A nanobody against a cupin family protein

The target is a quercetin dioxygenase-like cupin family protein from Actinomycetes: MDTTVITNATADAFAMPNTRAVPVATGADTGDGWEALELTLQPGAASPPHTLSADKVFYLADGVLEVEVDGATHTLGAGDVARIPAGIVHRYRNASDASARLLVLVTGATQVSFLRGMGRLGQAGQPEPGAVAEHAAAHGVRIMTPAG

The starting binder is a nanobody: EVQLVESGGGLVQPGGSLRLSCAASGFTSISDEIAWFRQAPGKEREGVSGIITFFWVTYYADSVKGRFTISSDNAKNTVYLQMNSLRPEDTAVYYCARDEFGATEEVEADKFKYWGKGTLVTVSS

This is the structural model for those sequences.
Amino acid sequence: MDTTVITNATADAFAMPNTRAVPVATGADTGDGWEALELTLQPGAASPPHTLSADKVFYLADGVLEVEVDGATHTLGAGDVARIPAGIVHRYRNASDASARLLVLVTGATQVSFLRGMGRLGQAGQPEPGAVAEHAAAHGVRIMTPAG
Amino acid sequence: EVQLVESGGGLVQPGGSLRLSCAASGFTSISDEIAWFRQAPGKEREGVSGIITFFWVTYYADSVKGRFTISSDNAKNTVYLQMNSLRPEDTAVYYCARDEFGATEEVEADKFKYWGKGTLVTVSS
């Protein structure tokens, strides 16, 4: 991994629905060992319930974030941490009226590319049936739905 | 003011098609689950199809899989239900409903806070 400094002026940010994502370390930087992203969530930004094949850690740098893990809801404030093992159903949402900023660390090398792909899939309107599920599965993500 | 307005209902022959629309306004959340429910005369309201609009996660009742398609136009804040190969048993009042913030993992009617007034679909010769 090369030495580097990332600033607001040099960040390689990308967009997802109401979320700005900044890759801090990609699989390419770490030899596919781990990744890190900073997410800035606008009010109302939320994920569906999902699992990863990787371990995940949330560190909340600013704001308030609701995290639902294995059926239990937790409210995180600045400085709080959630650890979410592989296979555990979770979701997050910013239910407040201010932005929330968090650092996400994950094992493996799939989550930066997963999130970039989610951003791309939405650019031209609704993707083809099954495209979201196929993209998620290719990156070790399972999205929970009532039928499944 | 929060509103959901359904349109596109009507009378159609068996085997025909209709497209329902659900226009949403006044919501501050952008990561929402919107679902279609229906209620036939003398029956309980049942789930038909749903979508988590900003991630395009879709699901369908078994009775409508392969015949109905749910979609969204996020720029217009509108969800559509394309109903093909309609059958007499699809006759019902169709409602769209929205959960604010996706508060539960269940897809039961009681998790949805906001409801439209409904649009009637009649499938008859």
């Amino acid at each position: 991994m090369d030495t580097t400094v990332i600033t607001n002026a040099t960040a390689d940010a990308f967009a997802m629905p109401n979320t700005r994502a900044v890759p801090v370390a990609t699989g390419a930087d770490t030899g596919d060992g781990w990744e890190a992203l900073e997410l800035t969530l606008q009010p109302g930004a939320a994920s569906p319930p999902h699992t990863l094949s990787a371990d995940k850690v949330f560190y909340l740098a600013d704001g308030v974030l609701e995290v639902e893990v294995d059926g239990a809801t937790h409210t995180l404030g600045a400085g709080d941490v959630a650890r979410i093992p592989a296979g555990i159903v979770h979701r997050y949402r910013n239910a407040s009226d201010a932005s929330a900023r968090l650092l996400v660390l994950v094992t493996g090398a799939t989550q930066v590319s997963f999130l970039r792909g989610m951003g791309r899939l939405g650019q031209a309107g609704q993707p083809e049936p099954g495209a979201v599920a196929e993209h998620a599965a290719a990156h070790g993500v399972r999205i929970m739905t009532p039928a499944g | 003011e929060v509103q959901l307005v359904e349109s596109g209902g009507g009378l159609v022959q068996p085997g025909g098609s209709l497209r329902l629309s659900c226009a949403a306004s006044g919501f501050t959340s952008i990561s929402d689950e919107i679902a279609w429910f229906r209620q036939a005369p003398g029956k309980e309201r049942e789930g038909v199809s749903g979508i988590i609009t900003f991630f395009w996660v879709t699901y369908y009742a078994d009775s409508v899989k392969g015949r109905f398609t749910i979609s969204s136009d996020n720029a217009k804040n509108t969800v559509y239900l394309q109903m093909n190969s309609l059958r007499p048993e699809d006759t019902a009042v169709y409602y769209c409903a929205r959960d604010e913030f996706g508060a539960t993992e269940e897809v039961e009617a009681d998790k949805f806070k906001y409801w439209g007034k409904g649009t009637l679909v009649t499938v008859s010769s």

The site consists largely of target loops, including those around Pro17, Pro48, Pro127 and Pro146, with nearby strands and helices. The binder's CDR2 supplies much of the starting contact, while its CDR3 reaches the target's Arg91, Arg93 and Pro146. Numbering runs sequentially along each chain, without an antibody scheme. Every structure and binding outcome here is computed, and none is measured.

1. We begin with F54A, F55L and T58I in CDR2, and predicted binding is far weaker. The binder's Phe54 originally rests on the target's Pro17, Phe55 meets target Ser47, Pro48 and Met118, and Thr58 is peripheral. The variant has no reliable placement. Losing two rings that suit proline surfaces is a plausible cause, and we keep the starting design.

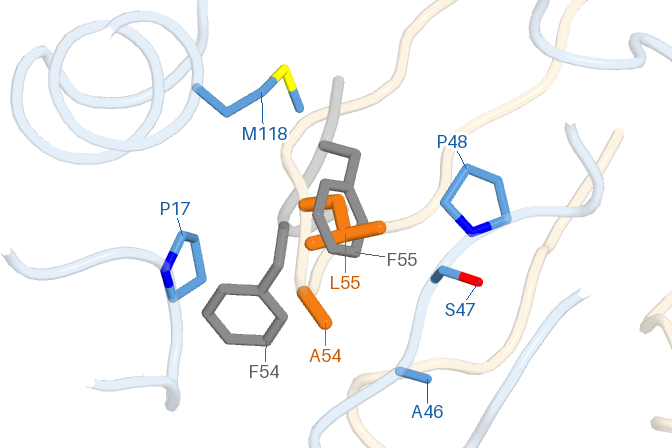
F55L and F54A near target Pro17, Pro48 and Met118, with old side chains gray, new ones orange and target residues blue. In every panel, a dashed line is a polar contact in that particular model; only those that persist from model to model count as bonds in the text.

2. Next comes I52Y, alone in CDR2, and it ranks better. Isoleucine contacts the target's Pro48, whereas tyrosine covers both Pro48 and Pro49. A flat aromatic face probably suits these adjacent proline rings. The binder's Phe54 also gains target Asn18, although its Gly102 loses a backbone hydrogen bond to target Arg91. We carry Tyr52 forward.

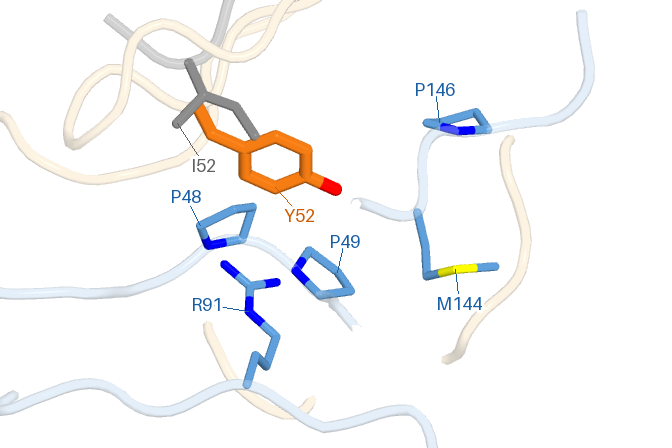
I52Y beside target Pro48 and Pro49.

3. With D32G in CDR1, Y52R in CDR2 and F101Y in CDR3, the design ranks far worse. Beforehand, the binder's Asp32 grazes target Arg93, Tyr52 covers the proline pair, and Phe101 lies against target Glu66 and Arg91 through Arg93. No dependable pose emerges afterwards. A flexible, charged arginine may cover prolines poorly, but any of these edits could contribute, and none is kept.

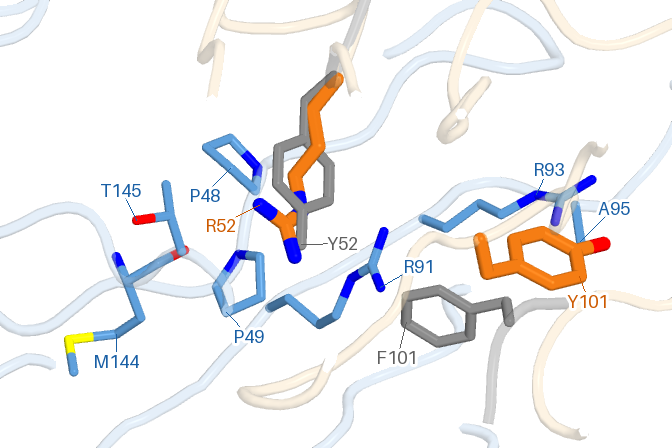
F101Y and Y52R, laid onto the earlier pose, near target Pro48, Pro49, Arg91 and Arg93.

4. This step combines S31Q in CDR1, F54Y and W56G in CDR2, and V107W in CDR3. Predicted binding is stronger. The binder's Trp107 keeps valine's contact with target Pro146 and adds a hydrogen bond to the Ala147 backbone, something valine's side chain cannot do. Its Glu105 gains a salt bridge to target Arg142. Meanwhile, Gln31 makes only glancing contacts, Tyr54 narrows its contact to target Pro17, and Gly56 gives up most of tryptophan's hold around target Pro127. We cannot divide the credit, and all four edits join the best design so far.

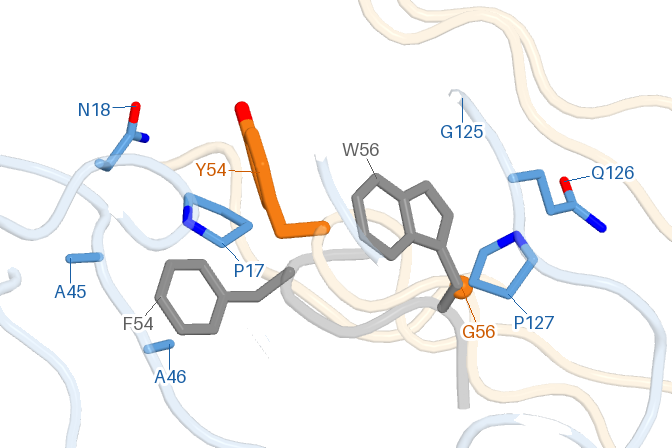
F54Y and W56G near target Pro17, Asn18, Gln126 and Pro127.

5. Q31I in CDR1, G56L in CDR2, and F101A and E105W in CDR3 leave the ranking about the same. The binder's Ile31 loses its light contacts, Leu56 settles against target Gln126 and Pro127, and Ala101 abandons most of phenylalanine's broad patch. Trp105 trades the Arg142 salt bridge for packing against the target's Pro49, Val89, Met144 and Thr145. Gains and losses may cancel, and we adopt nothing.

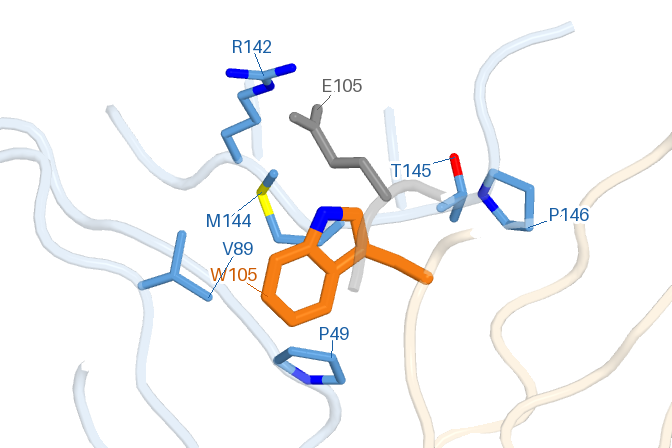
E105W among target Pro49, Val89, Arg142 and Met144.

6. Now we make D99N, G102Y and E105R in CDR3, and predicted binding is weaker. The binder loses two salt bridges, from Asp99 to target Arg91 and from Glu105 to target Arg142. Its Arg105 lies against target Val89 instead, and Tyr102, like glycine, only skims the surface. Removing acids and adding a positive charge near these arginines plausibly hurts. The edits are dropped.

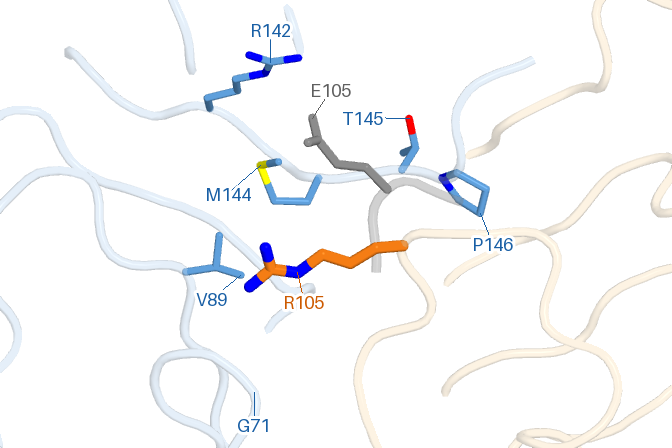
E105R near target Val89, Arg142 and Met144.

7. F55H and Y59F in CDR2, together with T104I and E105D in CDR3, rank far worse. Before the edits, the binder's Phe55 meets target Pro17, Pro48 and Met118, Tyr59 meets target Thr145 and Pro146, Thr104 is marginal, and Glu105 pairs with target Arg142. Histidine is more polar than phenylalanine and aspartate is shorter than glutamate, but without a trustworthy pose these remain possible explanations. We discard the set.

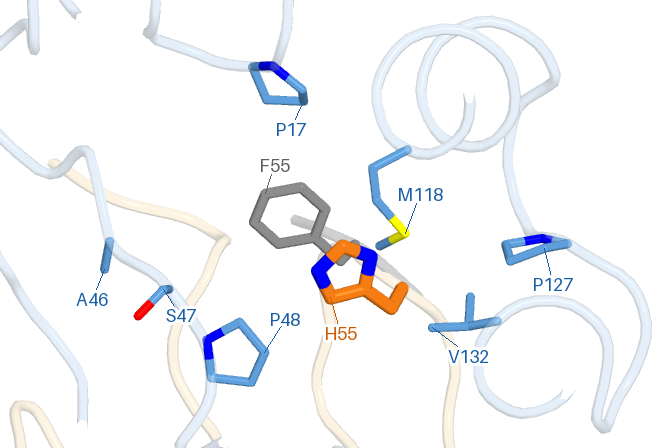
F55H near target Pro17, Pro48 and Met118.

8. For Q31F in CDR1, predicted binding is essentially unchanged. Glutamine brushes the target's loops around Asn18 and Gly44, while phenylalanine lies against target Arg93. The binder's Phe55 regains target Ser47, but Trp107 loses its hydrogen bond. The new contact brings no net benefit, so Gln31 stays.

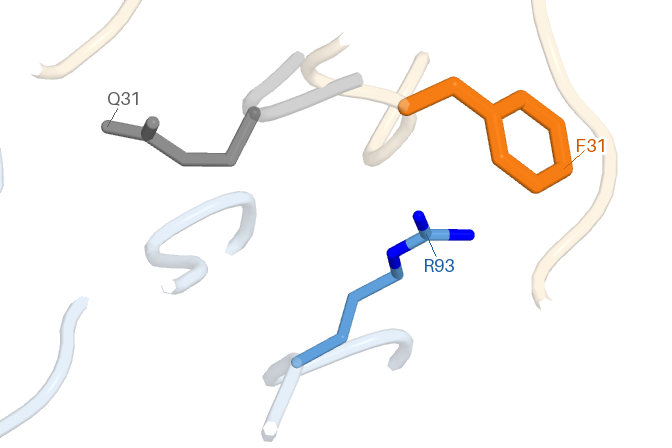
Q31F by target Arg93, with the old binder laid onto the new pose.

9. We try I30D in CDR1, F55W in CDR2 and F101S in CDR3, and the design ranks better. The binder's Trp55 keeps target Pro48 and Met118, leaves Pro17, and adds Met16, Ser47, His50, Phe114 and Ile143. Its larger ring appears to fill a mostly hydrophobic pocket. Asp30 remains peripheral, and Ser101 surrenders most of phenylalanine's contacts. Tryptophan is the likeliest contributor, though it is not tested alone. All three edits go forward.

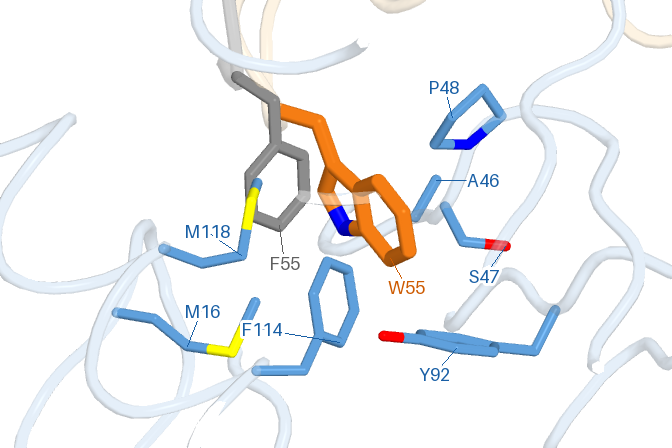
F55W among target Met16, Pro48, Phe114 and Met118.

10. Y52R, V57I and Y59T in CDR2, plus E106Q in CDR3, make predicted binding far weaker. The binder's Glu106 has little contact to lose. However, Tyr52 covers the proline pair, Val57 fits against target Val132 and Ile143, and Tyr59 lies along target Thr145 and Pro146. As with the earlier Arg52 variant, the placement is too uncertain to read. The lost rings may matter, and we keep none of this.

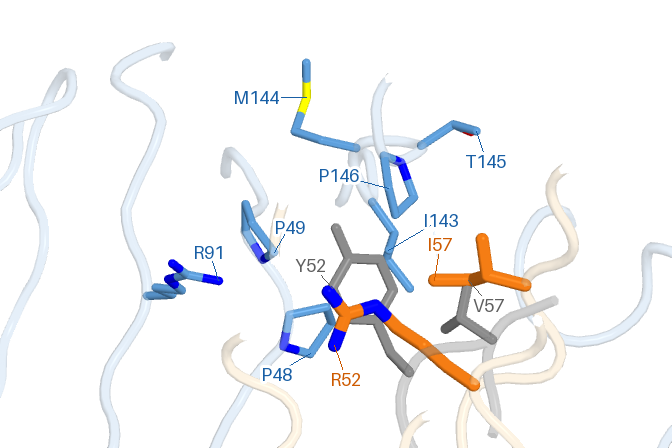
V57I and Y52R near target Pro48, Pro49 and Ile143.

11. The single edit A103R in CDR3 ranks about level with the best design so far. Alanine touches the target's Pro49, while arginine reaches its Val89. One small contact seems to substitute for another, and we retain alanine.

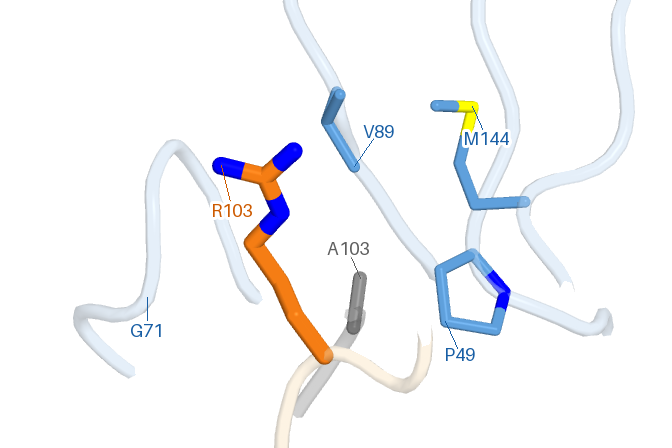
A103R near target Pro49 and Val89.

12. Here Y54F and W55Y in CDR2 accompany S101Y and T104S in CDR3. The result ranks worse. Without its hydroxyl, the binder's Phe54 lacks tyrosine's hydrogen bond to the target's Gly44 backbone. Tyr55 reaches only target Pro17, Pro48 and Met118, leaving much of the pocket untouched. Tyr101 adds contact with target Glu66 and Arg93, and Ser104 stays marginal. The CDR2 losses probably outweigh that gain, so the set is dropped.

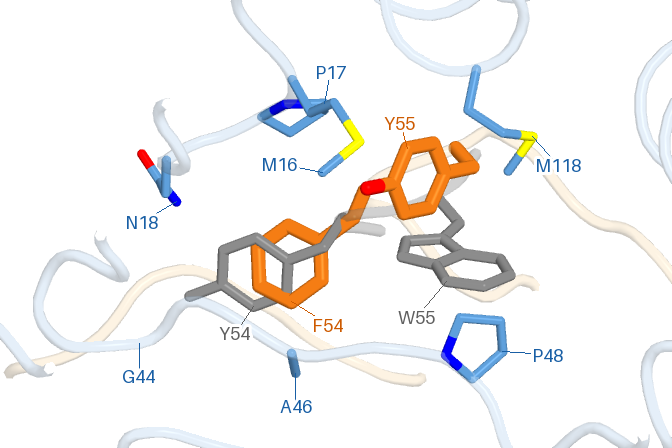
W55Y and Y54F near target Met16, Gly44, Pro48 and Met118.

13. E106D in CDR3 makes no appreciable difference to predicted binding. Both acids merely graze the target's Pro146, so side-chain length seems unimportant here. Glutamate stays.

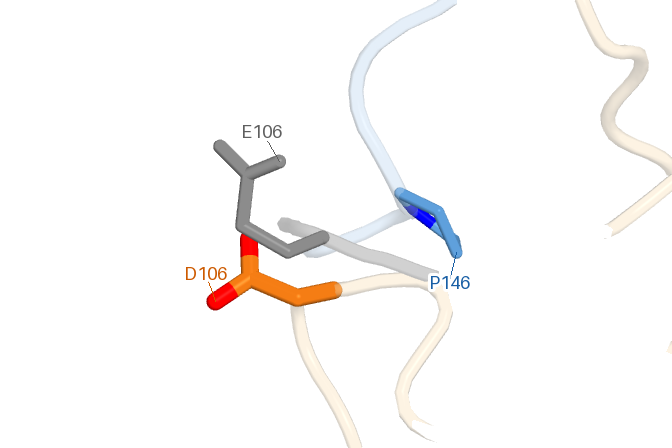
E106D beside target Pro146.

14. With S29F in CDR1, the design ranks far worse. Neither side chain makes lasting contact with the target. Elsewhere, the binder's Tyr54 loses its hydrogen bond to target Gly44 and shifts toward Pro17, while Asp30 and Asp32 gain polar contacts. These changes do not readily explain so large a drop, though the bulky ring may disturb the binder's loop. We keep serine.

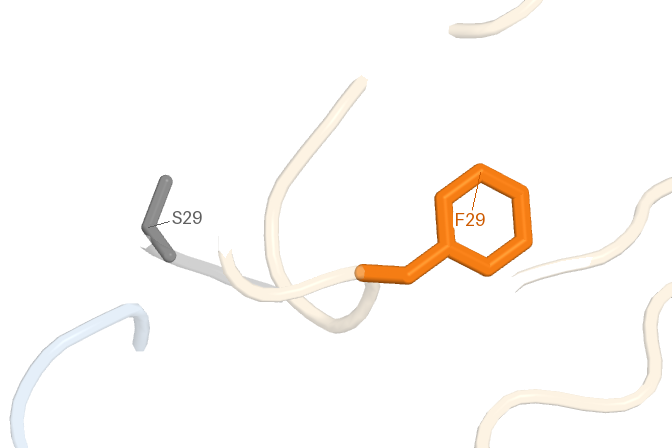
S29F, with the old binder laid onto the new pose and no target residue close enough to draw.

15. Combining S29W in CDR1 with A103K and W107I in CDR3 gives far weaker predicted binding. The binder's Trp29 stays clear of the target, Lys103 loses alanine's contact with target Pro49, and Ile107 keeps target Pro146 without the Ala147 hydrogen bond. Binder Tyr54 again leaves target Gly44, despite new CDR1 salt bridges to target Arg93. Bulk at position 29 is again a suspect, and the edits are dropped.

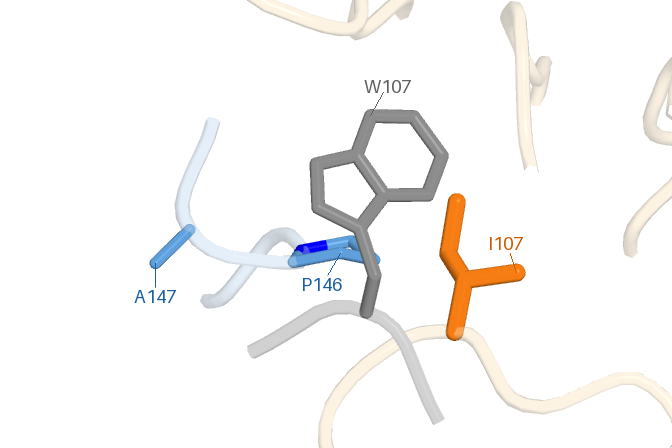
W107I beside target Pro146 and Ala147.

16. Y52S in CDR2 ranks far worse. Where tyrosine covers the target's Pro48 and Pro49, serine hardly reaches Pro48. A hydroxyl alone evidently cannot replace the ring, and Tyr52 stays.

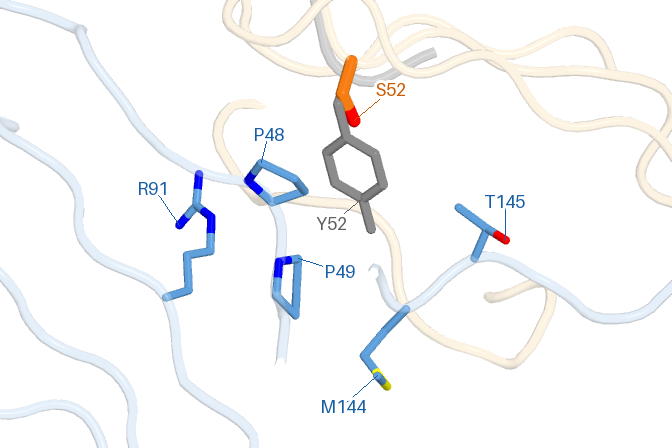
Y52S near target Pro48 and Pro49.

The best design overall comes from step 9 and carries I30D, S31Q, I52Y, F54Y, F55W, W56G, F101S and V107W. It ranks far better than the start, with moderate confidence in its predicted interface.

Its sequence is: EVQLVESGGGLVQPGGSLRLSCAASGFTSDQDEIAWFRQAPGKEREGVSGIYTYWGVTYYADSVKGRFTISSDNAKNTVYLQMNSLRPEDTAVYYCARDESGATEEWEADKFKYWGKGTLVTVSS

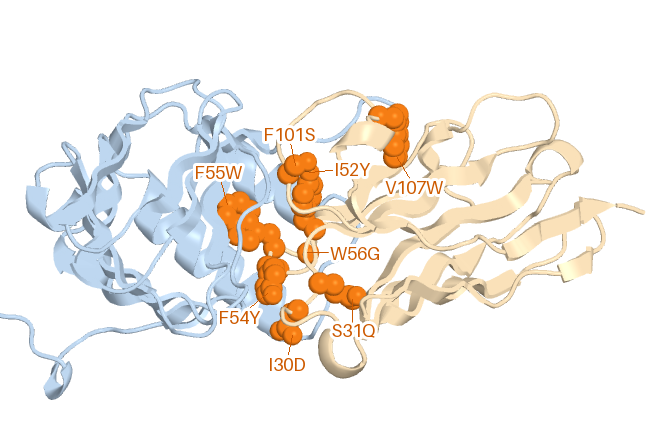
The final complex, with the target pale blue, the binder pale orange and side chains that differ from the start as orange spheres.

What does this target want? The predictions favor an aromatic CDR2. The clearest evidence is for binder Tyr52 over the target's Pro48 and Pro49, which single edits support. Evidence from combined edits favors Trp55 in the pocket by target Phe114 and Met118, Tyr54 bonding to the target's Gly44 backbone, and Trp107 against target Pro146 and Ala147.

Around that core, the preferred model has binder Val57 and Tyr59 on largely nonpolar surfaces, and the acids Asp32 and Glu105 facing target Arg91 and Arg142. The Glu105 salt bridge may be replaceable by packing. Binder positions 31, 103 and 106 tolerate the single edits tried, without gain. The predictions argue against shrinking position 52 or putting a bulky ring at 29 and, less directly, against arginine at 52, smaller side chains at 55, and removing acids that face the target's arginines.